Editing a nanobody against a pyrophosphokinase

The target is 2-amino-4-hydroxy-6-hydroxymethyldihydropteridine pyrophosphokinase from Oceanospirillaceae.

Target sequence: MMNYYLIGLGSNIQPERNITMARKEIAQHVDILNHSPVLINPPCGHTFQFTFHNQILLIHSLQTATDLKAVFEAIEVRLGREAKCPERRFKDRPIDIDILTQANTAKDALSTALKETYNQTIMQDWKIATAY

Starting nanobody, numbered sequentially along the chain: QVQLVESGGGLVQPGGSLRLSCAASGSDSIFQIMGWYRQAPGEQRESVASMSDKGRASYADSVKGRFTISRDNAKNTVALQMNSLKPEDTAVYYCHAFLLLRGGNAEYWGQGTQVTVSS

This is the structural model for those sequences.
């Protein structure tokens, strides 16, 4: 059973509030063991006008990744994720909650390469030391 | 320095019971996760059971209903009551603990205790 996960949070609508509320909601379903500093990404290009905040959580849960994804999607809906539509690619996001890695130990979850540049930046700054 | 010490392993007949215990020394902090892993010869180490400092327990499907994990947070101990033991439960059992320290995350492992289920 893989019990350790890295979870990515992202928000560009009231991001301090929505990331804090997301952590509170998530903690009702899993054990949050640690959380990264929040990375603040200023708007760039012509896609978004608002600052994104991103954070990574280290969590522990007995639930499968499939069950956790359903829990996280329900939290996104409760916190106001807009319905999917063809034009929504330019719409702001109250909260996104993504499973980034899963592993049998915290060390393995923390050492798995991440895909998105902003998550890679967080991991470089976060530099979690794991004892033997 | 933190040390985890297991006890309670041994030889038991199929259908029998054992109780594993693990005591942590060298830390005054309550561990966020304590639990048990096992490894049989030629197999990957697998999680068996774990419990958070808030009492949330988890179990591998292969042991649900037969094994019970418990903790004493004041003593930094974790125990695994193993009932209805089967030959496939034969393995080295390792105590595991996770602790968030000021300088980062820390994981600790015991040296392991052998459990053998055999006629």
């Amino acid at each position: 059973m893989m019990n350790y996960y890295l979870i990515g949070l992202g928000s560009n609508i009231q991001p301090e509030r929505n990331i804090t509320m997301a952590r509170k909601e998530i903690a009702q379903h899993v054990d949050i063991l640690n959380h990264s500093p929040v990375l603040i990404n200023p708007p760039c290009g012509h896609t978004f006008q608002f600052t994104f905040h991103n954070q990574i959580l280290l969590i522990h849960s007995l639930q499968t990744a499939t069950d956790l994804k359903a829990v996280f999607e329900a939290i996104e809906v409760r916190l106001g994720r807009e319905a999917k539509c063809p034009e929504r690619r330019f719409k702001d996001r109250p909260i996104d909650i993504d499973i980034l890695t899963q592993a049998n130990t915290a060390k393995d979850a923390l050492s798995t390469a991440l895909k998105e540049t902003y998550n890679q930046t967080i991991m470089q700054d976060w530099k979690i030391a794991t004892a033997y | 320095q933190v040390q985890l010490v297991e006890s309670g392993g041994g030889l038991v007949q199929p259908g029998g019971s054992l109780r594993l215990s693990c005591a942590a020394s060298g830390s005054d902090s309550i561990f966020q996760i304590m639990g048990w892993y096992r490894q049989a010869p030629g197999e990957q180490r697998e999680s068996v059971a774990s419990m958070s400092d808030k009492g949330r327990a988890s179990y591998a499907d292969s042991v649900k209903g037969r094994f019970t994990i418990s903790r004493d947070n004041a003593k930094n101990t974790v125990a695994l009551q193993m009932n209805s033991l089967k030959p496939e439960d034969t393995a080295v059992y390792y105590c595991h603990a996770f602790l968030l320290l000021r300088g980062g995350n820390a994981e600790y492992w015991g040296q392991g205790t052998q459990v053998t289920v055999s006629s």

All structures and binding effects here are computed predictions, not laboratory measurements.

1. What is the predicted effect of the CDR3 edit L100W on binding? Positive. Leucine touches only target N34, while tryptophan also reaches L58, L110, W126 and T130, and binder G103 gains a backbone hydrogen bond with target T130. The broad ring probably suits this largely nonpolar patch. L100W enters the working design.

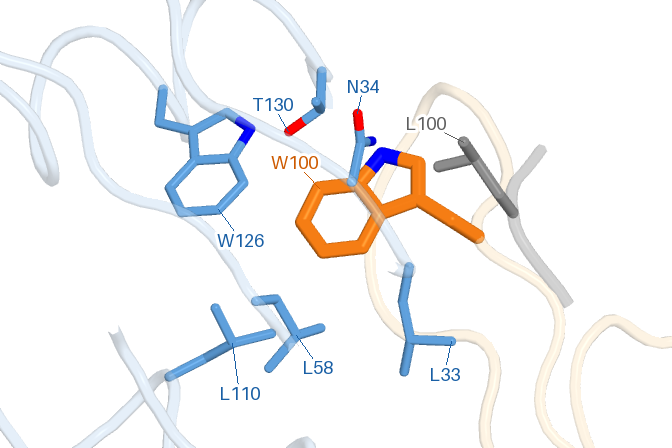
L100W near target L58, L110 and W126, with the old side chain gray, the new one orange and the target blue. These views use one predicted model apiece and draw its polar contacts as dashes; the text follows the consensus of the predictions, so the two can differ.

2. Is the CDR1 mutant Q32L predicted to be the better binder? No, far worse. Glutamine rests against target L33 and hydrogen-bonds to its backbone. Leucine's side chain cannot make that bond, which may be why no reliable binding arrangement emerges.

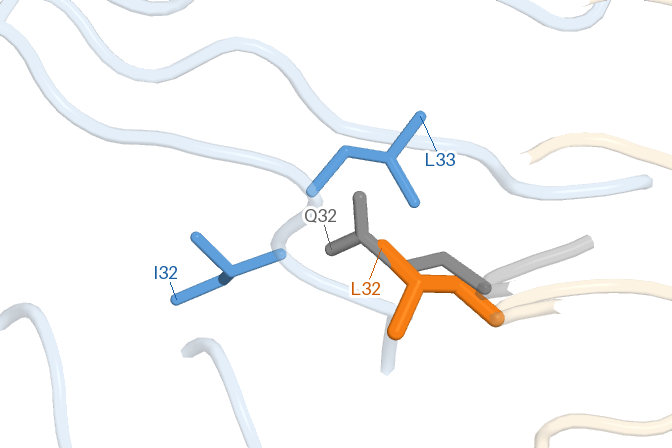
Q32L beside target I32 and L33.

3. Does G103T, in CDR3, give the target a stronger predicted partner than the working design? No, a roughly equivalent one. Glycine's backbone bond with target T130 disappears and threonine makes no lasting contact, so the bond seems dispensable. G103 stays.

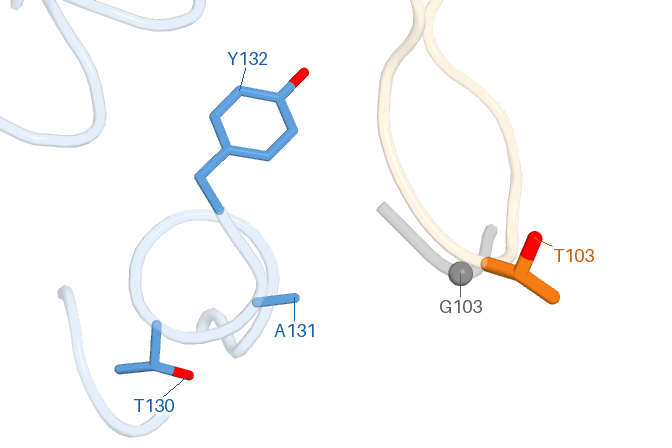
G103T near target T130, A131 and Y132.

4. Does R56I, in CDR2, strengthen or weaken the modelled complex? It weakens it greatly. Arginine forms a salt bridge with target D31, hydrogen-bonds to the A27 backbone and lies against V30 and D31. Isoleucine, short and uncharged, keeps no consistent contact, suggesting that reach and positive charge matter here.

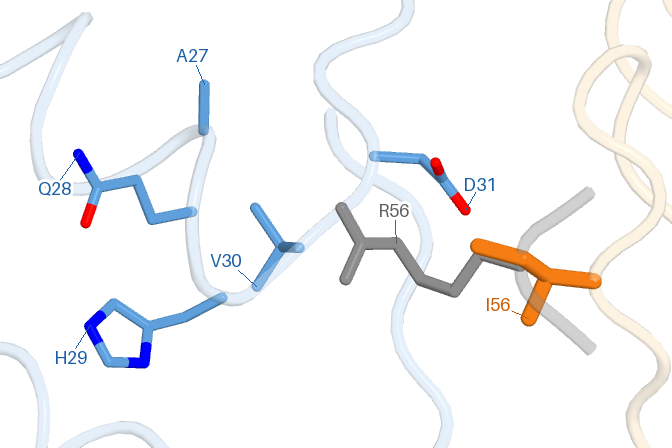
R56I near target A27, V30 and D31.

5. Does the CDR3 mutant F98V weaken or strengthen the predicted association? It weakens it sharply. Phenylalanine sits against the nonpolar target residues L33, L58 and A106. Valine is probably too small to span them, and the mutant has no convincing placement on the target.

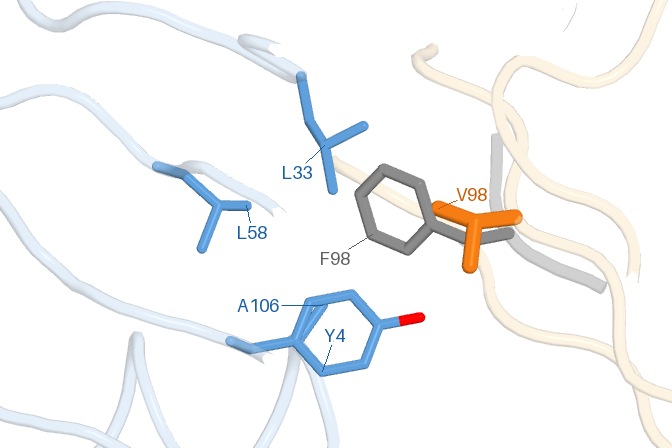
F98V among target L33, L58 and A106.

6. What is the predicted binding outcome of Q32N, in CDR1? A large reduction, with no dependable model of the complex. Asparagine keeps the amide but is a carbon shorter, so it may fall short of the target L33 backbone. With Q32L, this suggests that both length and polarity count.

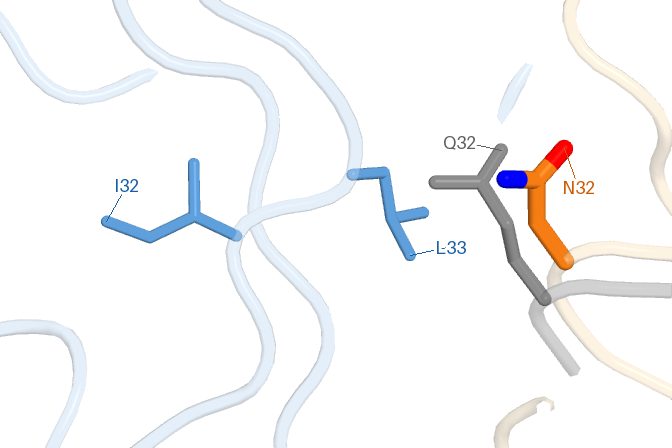
Q32N beside target I32 and L33.

7. What is the expected effect of F98Y, in CDR3, on binding? Strongly negative, and the binder's position becomes uncertain. Tyrosine adds only a hydroxyl to the ring that meets target L33, L58 and A106. That spot may lack room or a hydrogen-bond partner for it.

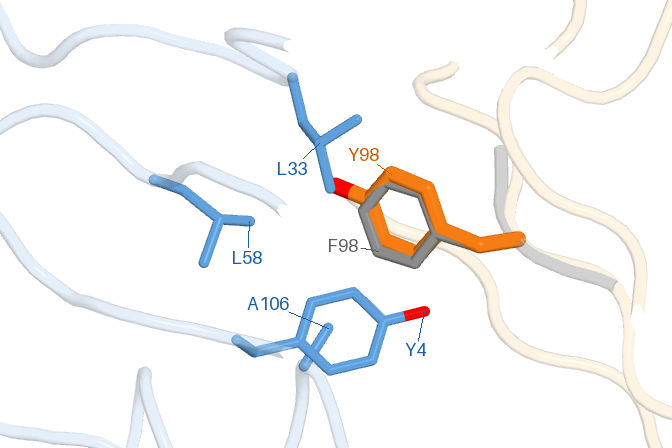
F98Y among target L33, L58 and A106.

8. Is the CDR3 mutant F98L predicted to bind better? No, far worse. Leucine keeps target L33 but loses L58 and A106. Despite new framework contacts, binder R56, W100 and G103 also lose their links to target A27, W126 and T130, respectively. Being nonpolar is apparently not enough without the ring's size and shape.

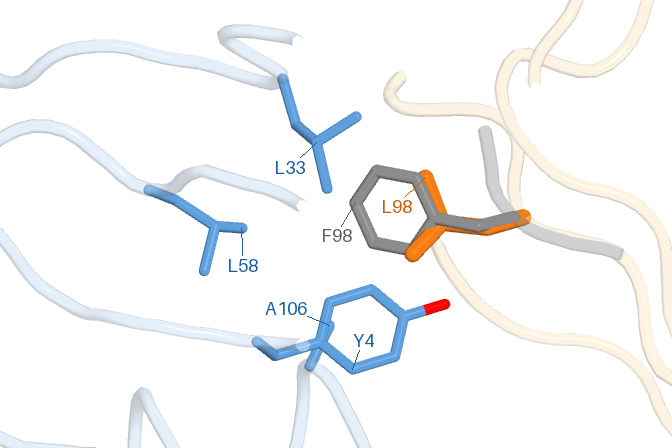
F98L among target L33, L58 and A106.

9. Does I33P, in CDR1, make a stronger predicted partner for the target? No, a much weaker one, with no trustworthy bound structure. Isoleucine nestles against target L33 and H60. Proline offers less reach and constrains the backbone, which could also disturb the neighbouring binder Q32.

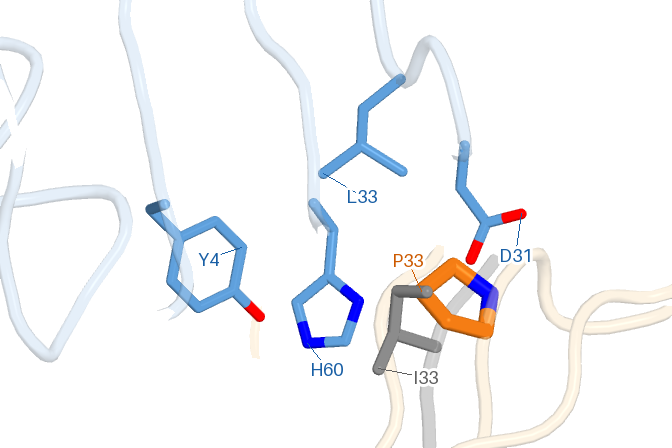
I33P near target L33 and H60.

10. Does I33Y, in CDR1, strengthen or weaken the computed complex? It weakens it severely, again leaving the binder's placement unresolved. Tyrosine may be too bulky for the space that isoleucine occupies beside target L33 and H60.

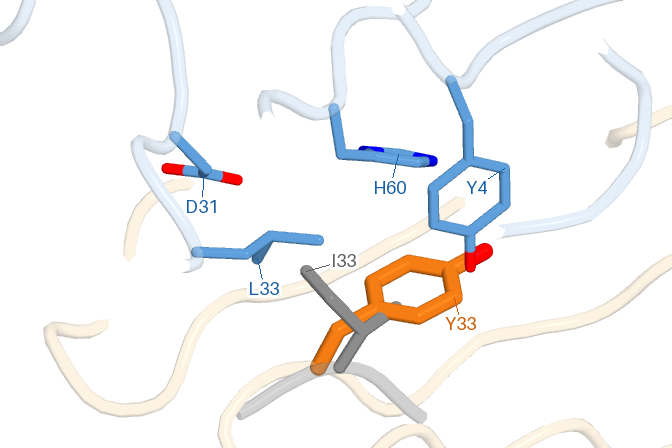
I33Y near target L33 and H60.

11. Does the CDR3 mutant N105Y weaken or strengthen the predicted association? It strengthens it. In the working design, asparagine has no stable contact. Tyrosine lies against target K107, L110 and I128, and its backbone hydrogen-bonds with those of A129 and A131. Binder W100 gains target I128, though it and binder G103 lose T130. The ring plausibly covers nonpolar surface and steadies the backbone pairing. N105Y joins the working design.

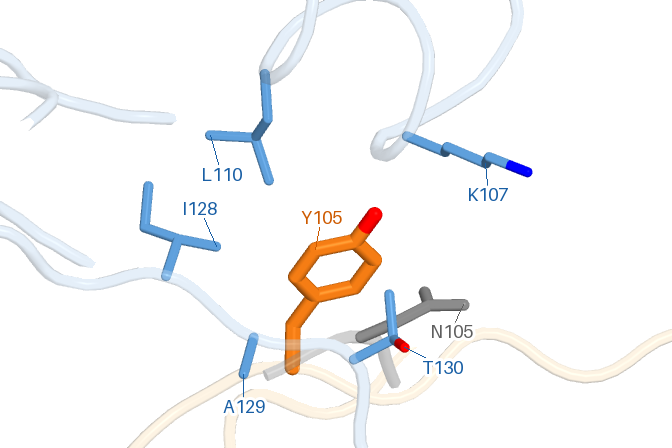
N105Y near target K107, L110, I128 and A129.

12. What is the modelled binding outcome of F98S, in CDR3? A steep reduction. Small, polar serine gives up target L33, L58 and A106 and only grazes Y4. The binder shifts, gaining contacts around target Q28, H29 and D31, while framework Y37 and R45 lose their hold on target N104. The ring seems to help seat the whole binder.

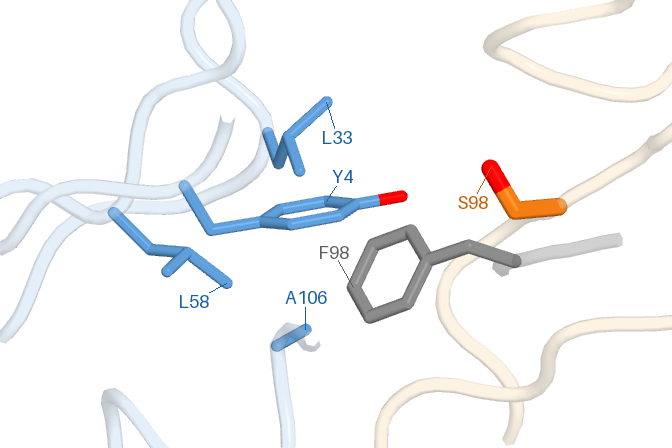
F98S among target Y4, L33, L58 and A106.

13. What is the predicted effect of W100R, in CDR3? Neutral. Arginine touches and hydrogen-bonds to target N34 but gives up L58, L110, W126 and I128. Binder Q32 loses target L33, while binder Y105 gains target A106. The contacts do not readily explain the tie, although the new hydrogen bond may compensate. W100 stays.

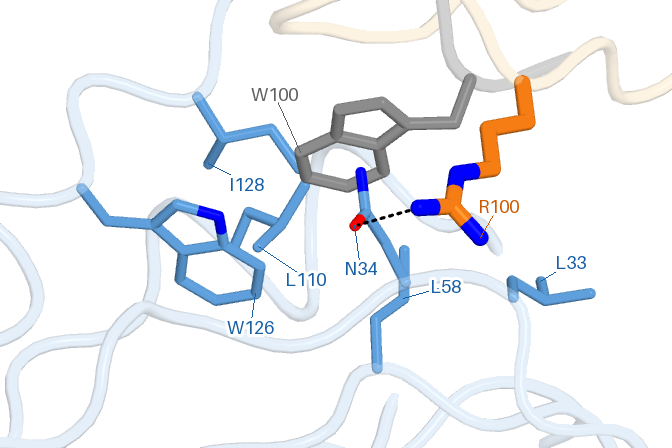
W100R near target N34, L58, L110 and W126.

14. Is the CDR3 mutant E107R predicted to be the better binder? No, far worse, and no credible docking emerges. Glutamate touches target A106 and hydrogen-bonds to the backbone of A106 and K107. Arginine cannot accept such bonds, and its positive charge may be unwelcome near that lysine.

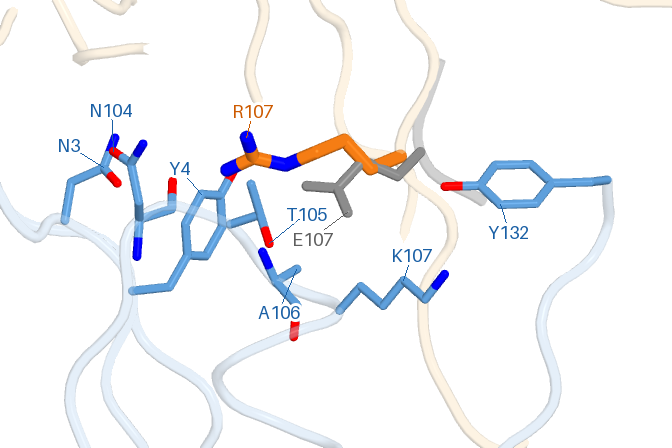
E107R, laid onto the earlier design's pose, near target A106 and K107.

15. Does I33L, in CDR1, give the target a stronger predicted partner? No, a weaker one. Leucine keeps target H60 but loses target L33. Binder Q32 also stops resting against that residue, and binder Y37 loses target N104, despite gains elsewhere. As the two side chains match in size, isoleucine's branching probably makes the difference.

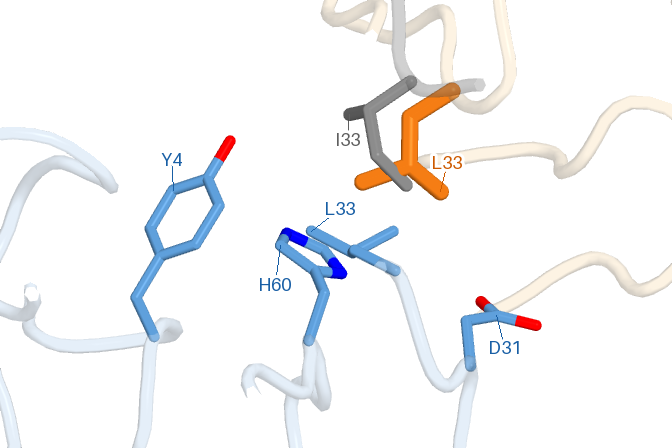
I33L near target L33 and H60.

16. Does F98P, in CDR3, strengthen or weaken the modelled complex? It weakens it drastically, leaving no well-defined bound position. Proline removes the aromatic ring from target L33, L58 and A106, and may also distort the binder's backbone.

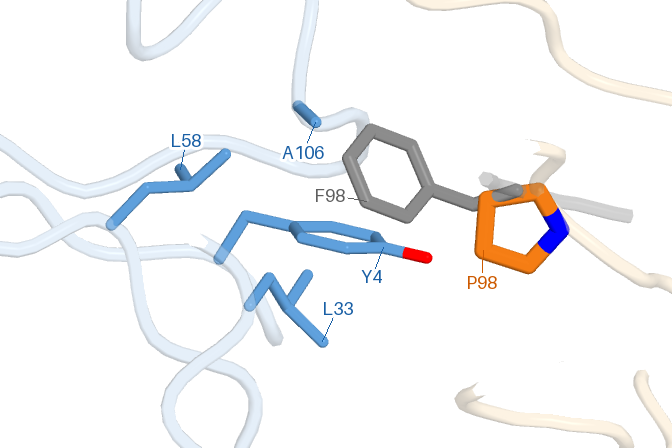
F98P among target L33, L58 and A106.

17. Does the CDR3 mutant Y105L weaken or strengthen the predicted association? It weakens it. Leucine merely brushes target L110 and Y132, losing K107, I128 and the backbone bonds to A129 and A131. Binder W100 trades target I128 for T130. A smaller nonpolar side chain seems unable to replace the ring.

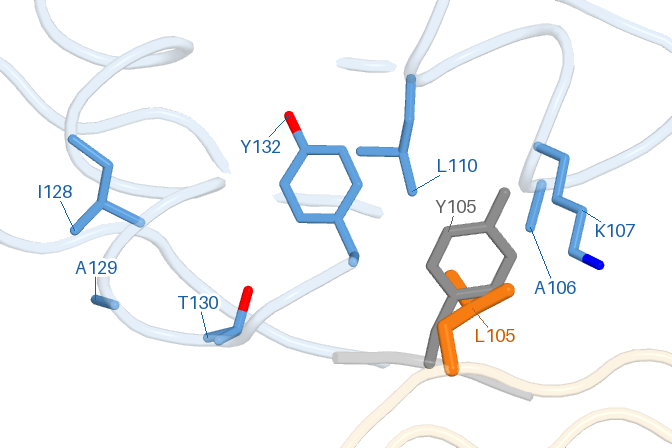
Y105L near target K107, L110, I128 and Y132.

18. What is the predicted binding outcome of S58E, in CDR2? An improvement. Serine touches only target L62, whereas glutamate lies against S61 and L62 and hydrogen-bonds to S61 and the L62 backbone. Binder H96 and F98 gain contacts with target Y4, while binder S50 loses its bond to target H60. The added reach and bonding appear to outweigh the like charge of nearby target D31. S58E is kept.

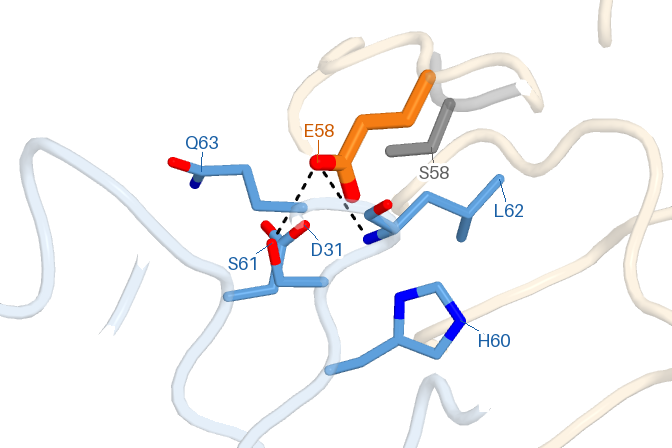
S58E near target D31, S61 and L62.

The best design overall carries L100W, N105Y and S58E. It is predicted to bind far better than the starting nanobody, and its interface is modelled with confidence.

Final sequence: QVQLVESGGGLVQPGGSLRLSCAASGSDSIFQIMGWYRQAPGEQRESVASMSDKGRAEYADSVKGRFTISRDNAKNTVALQMNSLKPEDTAVYYCHAFLWLRGGYAEYWGQGTQVTVSS

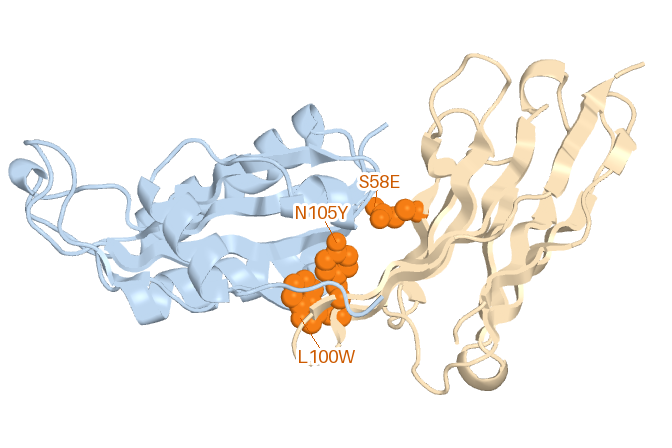
The final complex, with the target pale blue, the binder pale orange and the changed side chains as orange spheres.

For this target, the predictions favor a close nonpolar fit around its L33: phenylalanine at binder position 98, which also meets target Y4, L58 and A106, and isoleucine at binder position 33, which also meets target H60. They favor long polar side chains nearby: binder Q32 for the target L33 backbone, R56 for target D31, E58 for target S61 and L62, and E107 for the backbone of target A106 and K107.

Toward target L110 and I128, the predictions favor tyrosine at binder position 105 and tryptophan at 100, though arginine does about as well at 100 with Y105 present. Binder position 103 tolerates threonine. Framework contacts with target N3, N104 and T105 also line the interface, but no edit tests them directly.

The changes to avoid in the binder, going by the predictions, are shrinking or hydroxylating F98, reshaping I33, shortening Q32 or removing its amide, making R56 nonpolar, reversing the charge of E107 and swapping the Y105 ring for leucine.